Our target was a DUF4318 domain-containing protein from Bacillota.

Target sequence: MAIFKKEVFNMFSKDRFVIELDDRYFNQKDLINAACGYLNNQGKKCEIVNIYTLLIDGKKYSATERNLNMGGVPLQQVIVKEIKN

Starting nanobody sequence: QLQLVETGGGLVKPGGSLRLSCVVSGFNVYLYEMAWVRQAPGKELEWVSDIIAEVDLTYYADSVKGRFTISTDNAKNTLYLQMSSLKPEDTAVYYCARRQFGYPDRYAYWGQGTQVTVSS

Structure prediction before any mutation:
């Protein structure tokens, strides 16, 4: 039996996407550094503006932790949402 | 010096409504994953709802979907739980909590709780 909610939420909003990293991180600084590194490895131009904010291909995004318990298995997501203006 | 203070609990008849409030000081509620968690008499803690206000995401336990709504007022640094169509099984102490970073089942800071009793 599988739980598949994470990808559905990402596909419902064009102003956001979800990153699932290989490791879990226990503070915002480590999480956003890992997320930015992941995006650069995927061919994006990603820079950290501050510990809550990324610049990705010229646009600003918030980077926020989301924790799920998928049938007893912890899953850490990074919600990357465009900051308008 | 973090403080979370829940209010709004009380005695209500089945089918009734209540709104719980959690006034927060020491951090901004919109930057963290905030939760409502409840404990019924003689039972384990049960996760009720989460919100990540910064990214406009809300989540609900199946037992409360469609009946409860979590929200924030960021100007007042306050978390809310609007409860409708209340049932006797919703009877519990309701806690406001901030989730511990990186742990889906741990909470770093808690309020004192507010009692909700749903009874005829």
């Amino acid at each position: 039996m599988a739980i598949f909610k994470k990808e559905v939420f990402n596909m419902f909003s064009k102003d956001r996407f979800v990153i699932e990293l290989d490791d879990r991180y226990f503070n915002q600084k480590d999480l956003i550094n890992a997320a930015c590194g992941y995006l650069n490895n995927q061919g994006k131009k990603c820079e950290i503006v501050n510990i809550y904010t990324l610049l990705i291909d010229g646009k600003k995004y918030s980077a926020t932790e989301r924790n799920l318990n998928m049938g007893g298995v912890p899953l850490q997501q990074v919600i990357v949402k465009e900051i308008k203006n | 010096q973090l403080q979370l203070v829940e209010t709004g609990g009380g005695l209500v008849k089945p089918g009734g409504s209540l709104r719980l409030s959690c006034v927060v000081s020491g951090f901004n509620v919109y930057l963290y994953e905030m939760a409502w968690v409840r404990q019924a008499p003689g039972k384990e803690l049960e996760w009720v709802s989460d919100i990540i206000a910064e990214v406009d995401l809300t989540y609900y336990a199946d037992s409360v979907k469609g009946r409860f709504t979590i929200s924030t007022d960021n100007a007042k640094n306050t978390l809310y739980l609007q409860m409708s169509s209340l049932k006797p099984e919703d009877t519990a102490v309701y806690y406001c909590a901030r989730r511990q970073f990186g742990y889906p089942d741990r909470y770093a800071y808690w309020g004192q709780g507010t009692q909700v009793t749903v009874s005829s």

Every structure and binding change here came from a computer prediction of the interface, and none was measured.

We began with G102->V in the binder's CDR3, and computed binding went down sharply. The glycine had made a backbone hydrogen bond to the target's E65, and with valine there, the nanobody could not be placed reliably. Glycine fits tight spaces and unusual backbone angles, so a branched side chain may have crowded or bent the loop. The starting design remained the running best.

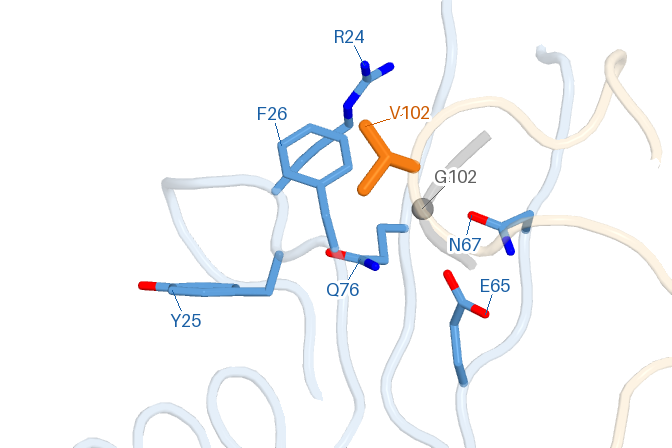
G102->V is laid onto the earlier pose near target R24, F26 and E65, with the old residue gray, the new one orange and the target's residues blue. Only one of the repeated predictions is pictured each time, with dashes for its possible hydrogen bonds; a bond that most other predictions lack is treated as absent in the text.

With E54->L in CDR2, predicted affinity was much higher. Glutamate had rested against the target's S62, whereas leucine lay against its Y52. The binder's V55 picked up the contact with S62, and its D56 lost a salt bridge to target K81. A nonpolar side chain beside an aromatic ring probably suited this patch better than a charge did. This variant became the running best.

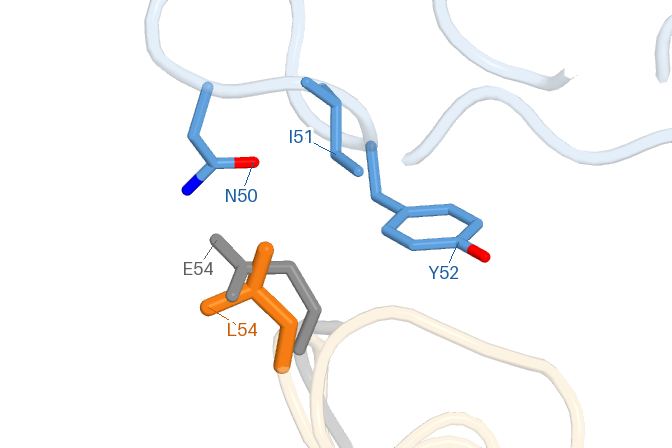
E54->L is shown beside target N50, I51 and Y52, with the old binder laid onto the new pose.

The next step, Y32->N in CDR1, was predicted to weaken binding. Both side chains only grazed the target's Y52, so direct contacts explained little. The nanobody did shift on the target, which suggested that the ring had helped hold the binder's loops in position. The tyrosine stayed.

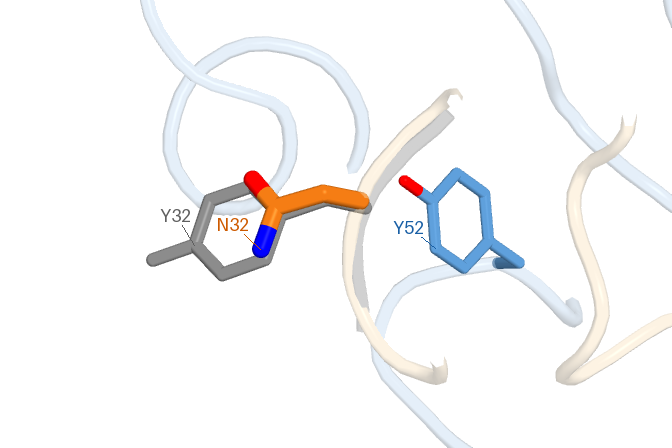
Y32->N appears next to target Y52.

F101->V in CDR3 left predicted affinity far lower. The phenylalanine had nestled among the target's Y25, F26, N27, Q28, L31 and E65, where a loop, a helix and a strand come together. Valine gave no dependable arrangement of the complex. Although also hydrophobic, it was presumably too short to fill that space, and the mutation was dropped.

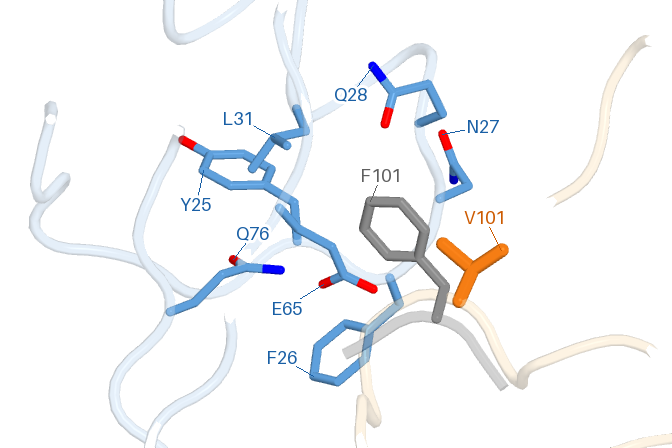
F101->V is laid onto the earlier pose among target Y25, F26, N27, Q28, L31 and E65.

Back at binder position 102, G102->Y was predicted to weaken binding greatly. In the running best, the glycine's backbone formed hydrogen bonds with both R24 and E65 of the target. With tyrosine, the binding geometry became uncertain, probably because a backbone lying so close to the target left no room for a ring. Glycine was kept.

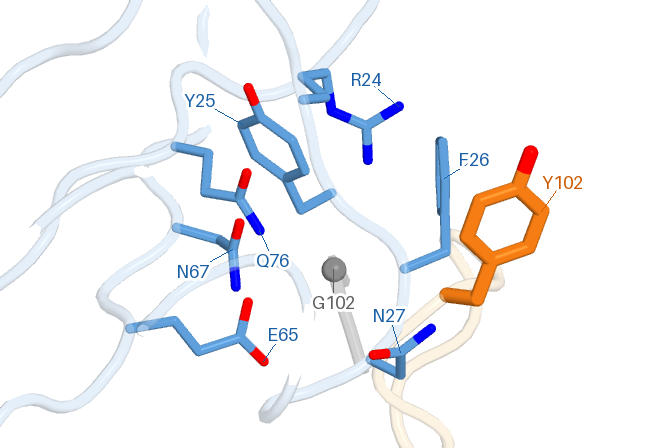
G102->Y is overlaid on the earlier pose near target R24, Y25, F26 and E65.

One residue along, Y103->S sent computed binding steeply down. The tyrosine had made only light contact with the target's R24, N67 and P74, yet without it no convincing complex emerged. Those contacts hardly accounted for so large a loss. Perhaps the ring braced CDR3 in a shape that serine could not maintain. The running best was unchanged.

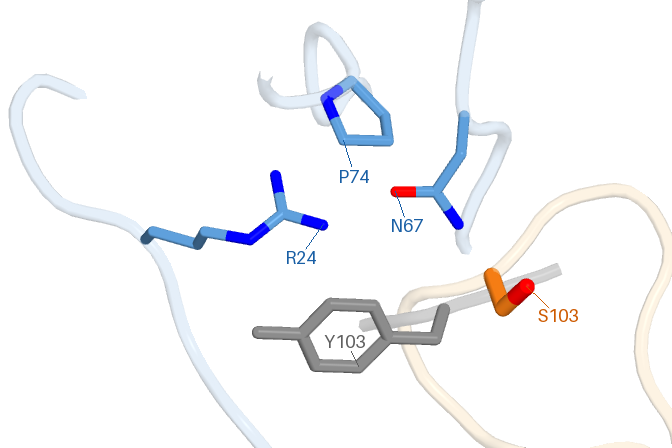
Y103->S is shown with target R24, N67 and P74.

Then came L57->E in CDR2, and computed binding went up. Leucine had merely brushed the target's S62 and T64. In a shifted pose, glutamate formed a salt bridge with target R16 and leaned against I79. The gain plausibly came from giving that arginine an oppositely charged partner. E57 joined L54 in the running best.

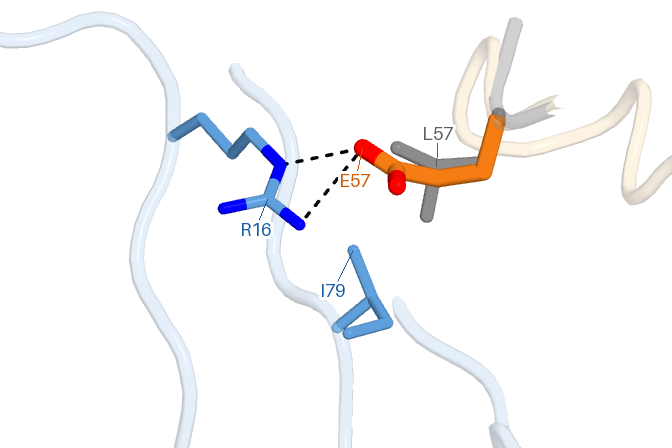
L57->E appears with target R16 and I79, the old binder laid onto the new pose.

For F101->H in CDR3, predicted affinity was much lower. Phenylalanine had still occupied its site between the target's Y25 to Q28 stretch, L31 and E65, while the histidine variant had no trustworthy placement. Histidine is aromatic, but smaller and more polar. Taken with the valine result, this suggested that the site needed both bulk and a nonpolar surface, and F101 was retained.

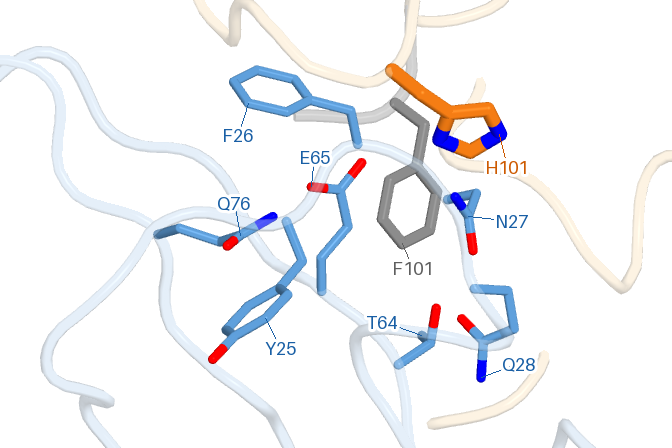
F101->H is laid onto the earlier pose beside target Y25, F26, N27, Q28 and E65.

At the neighbouring binder position, Q100->F was predicted to weaken binding substantially. Glutamine and phenylalanine alike scarcely reached the target's E65, but the binder's P104 lost its contact with target N69. The bulky ring may have disturbed the rest of CDR3, though the contacts explained the size of the drop poorly. The mutation was set aside.

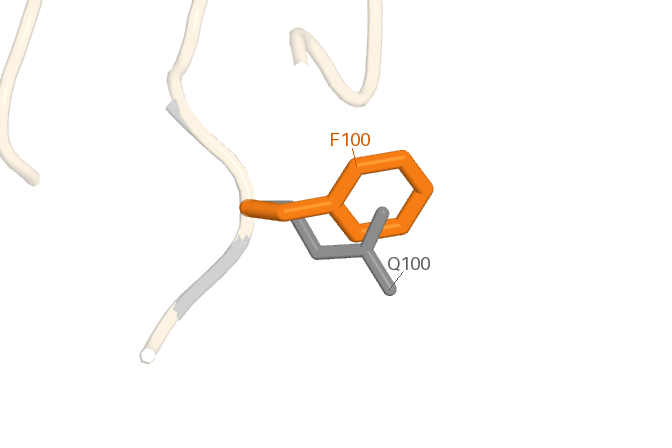
Q100->F is shown with no target residue close enough to be drawn.

In CDR1, E33->P was predicted to strengthen binding. The binder's glutamate had sat near the target's E65, putting like charges together. Proline made only glancing contact there, so relief of that repulsion was the likeliest benefit, perhaps helped by a stiffer backbone. The gain came even though binder Y59 lost its hydrogen bond to target R66. P33 was carried forward with L54 and E57.

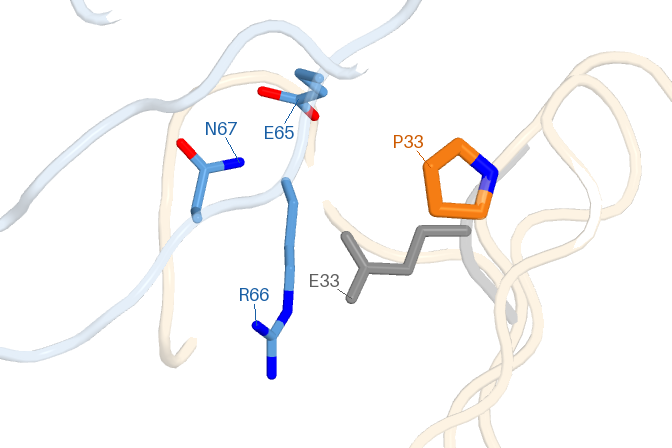
E33->P is seen beside target E65, R66 and N67.

With Q100->K in CDR3, computed binding went a long way down. Glutamine had lightly touched the target's E65 and N67, while lysine formed a salt bridge with its D22. However, the nanobody moved, and its G102 lost the backbone hydrogen bond to target R24. The new charge pair apparently came at the cost of a well-seated loop, so glutamine stayed.

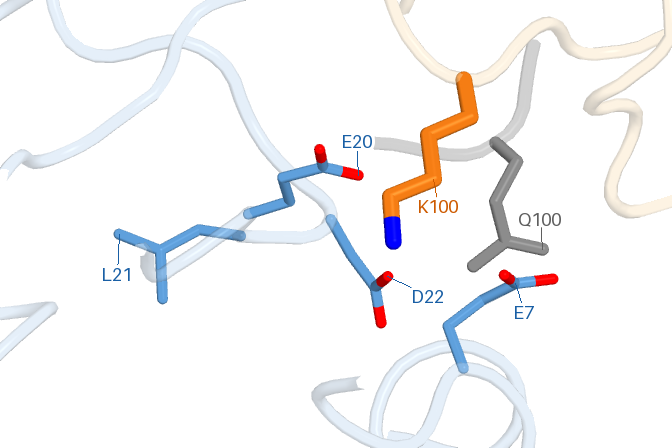
Q100->K is shown near target E7, E20, L21 and D22, with the old binder laid onto the new pose.

The following step, P104->N in CDR3, gave a far lower predicted affinity. Proline had fitted against the target's N67, L68, N69 and P74, and the asparagine variant found no well-defined position. Proline offers a nonpolar ring and restrains the backbone, and a flexible, polar residue probably sacrificed both advantages. The running best kept P104.

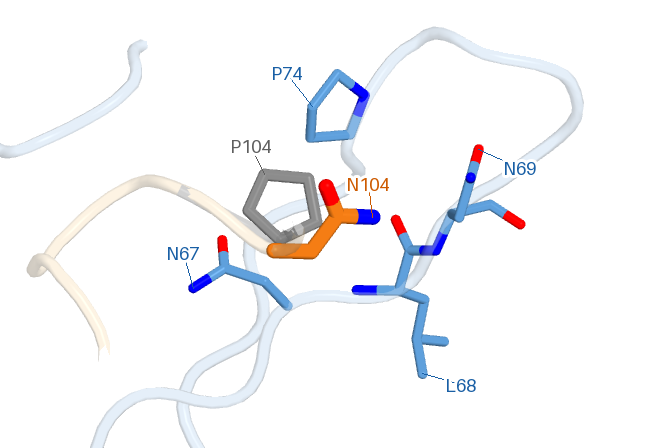
P104->N appears among target N67, L68, N69 and P74.

After G102->F in the binder, computed binding fell heavily. Glycine's backbone hydrogen bonds to the target's R24 and E65 gave way to a complex too uncertain to interpret. As with tyrosine, a large ring seemed incompatible with such a close approach, and the mutation was discarded.

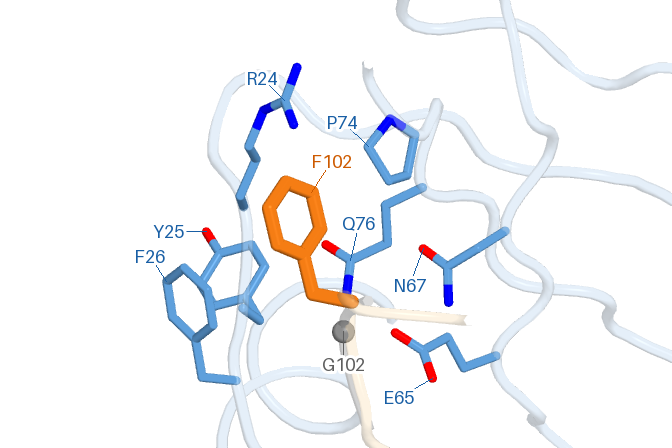
G102->F is shown with target R24, Y25, F26, E65 and N67.

At the same position, G102->S was predicted to weaken binding severely. Where glycine had bonded to target R24 and E65, even this small side chain left the nanobody without a reliable placement. Valine, tyrosine, phenylalanine and serine had now all fared alike, suggesting that the loop needed either glycine's backbone freedom or no side chain at all. G102 remained.

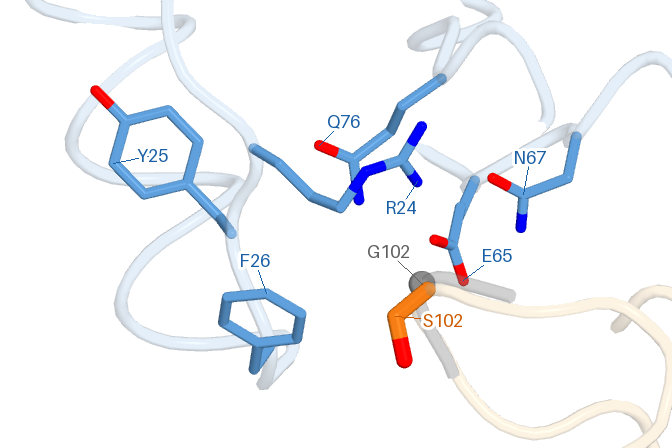
G102->S is seen near target R24, Y25, F26, E65 and Q76.

Further along CDR3, D105->S made predicted affinity much lower. Aspartate had formed a hydrogen bond with the target's N69, and with serine the binding mode was unresolved. Serine can also form hydrogen bonds, but it may have lacked the reach or the charge to secure this end of the loop. The aspartate was kept.

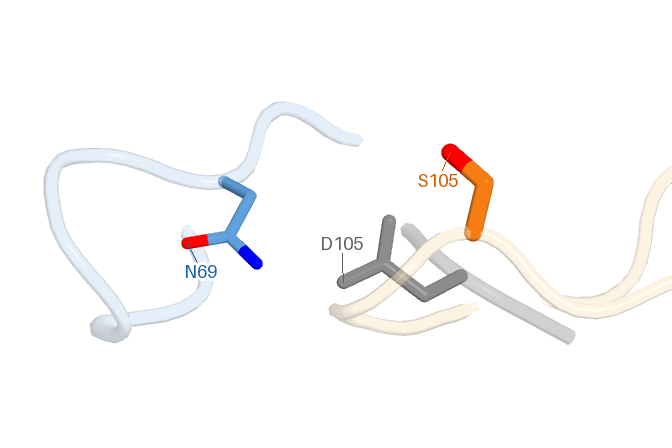
D105->S is laid onto the earlier pose next to target N69.

With Y59->H in CDR2, computed binding went down. Tyrosine had lain against the target's R66, which histidine only skimmed. Other binder residues gained contacts: V55 a backbone hydrogen bond to target R16, D56 packing with target K81, and E57 packing with R66. These apparently did not make up for losing a broad ring against the arginine, and Y59 stayed.

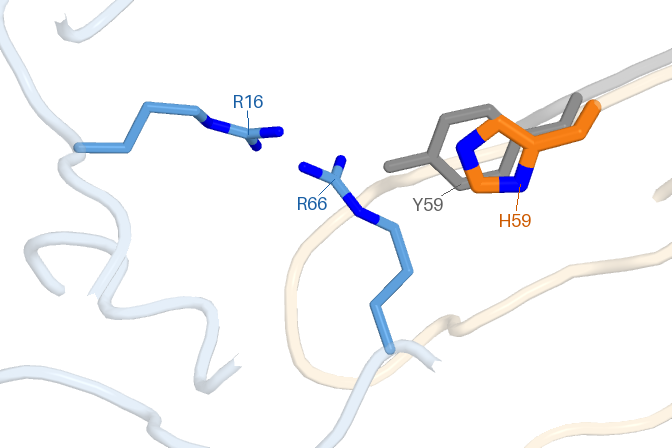
Y59->H appears with target R16 and R66.

The best design of the series therefore carried E33->P, E54->L and L57->E. Its predicted affinity was far higher than that of the start, and its interface was modelled with confidence.

Final nanobody sequence: QLQLVETGGGLVKPGGSLRLSCVVSGFNVYLYPMAWVRQAPGKELEWVSDIIALVDETYYADSVKGRFTISTDNAKNTLYLQMSSLKPEDTAVYYCARRQFGYPDRYAYWGQGTQVTVSS

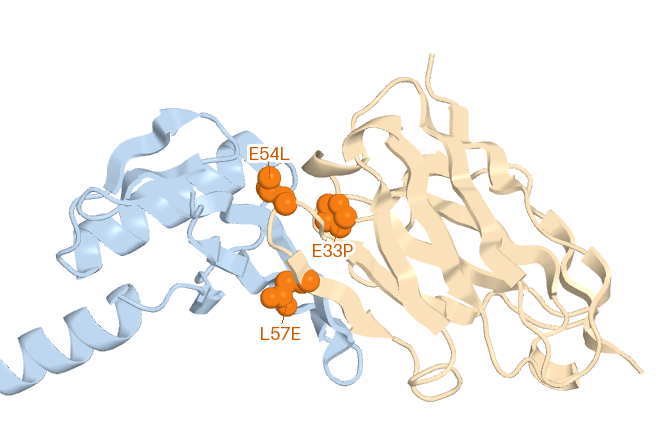
The whole final complex is shown with the target pale blue, the binder pale orange and the side chains that differ from the start as orange spheres.

So what did this target want from a binder? In CDR3, the predictions favored a large nonpolar ring at 101, seated by the target's Y25, F26 and L31, followed by glycine at 102, bonding through its backbone to target R24 and E65. They also favored tyrosine at 103, which ended up against target F26, proline at 104 against the target's N67 to N69 stretch and P74, and aspartate at 105 to bond with N69.

In CDR2, they favored hydrophobic contact alongside complementary charges. The binder's L54 covered target Y52, S62 and T64, and its E57 paired with target R16. Binder Y59 did better than histidine against target R66. Other binder residues made contacts but were never varied: V55 lay on the target's strands, D56 again paired with target K81, I52 met target R66, and L31 in CDR1 met target Y52. Elsewhere in CDR1, the preference was for tyrosine over asparagine at 32 and an uncharged proline at 33.

The things to avoid, by these predictions, were a negative charge near the target's E65, any side chain at binder position 102, smaller replacements for the binder's aromatic rings, and phenylalanine or lysine in place of its Q100, even when the exchange offered a new salt bridge.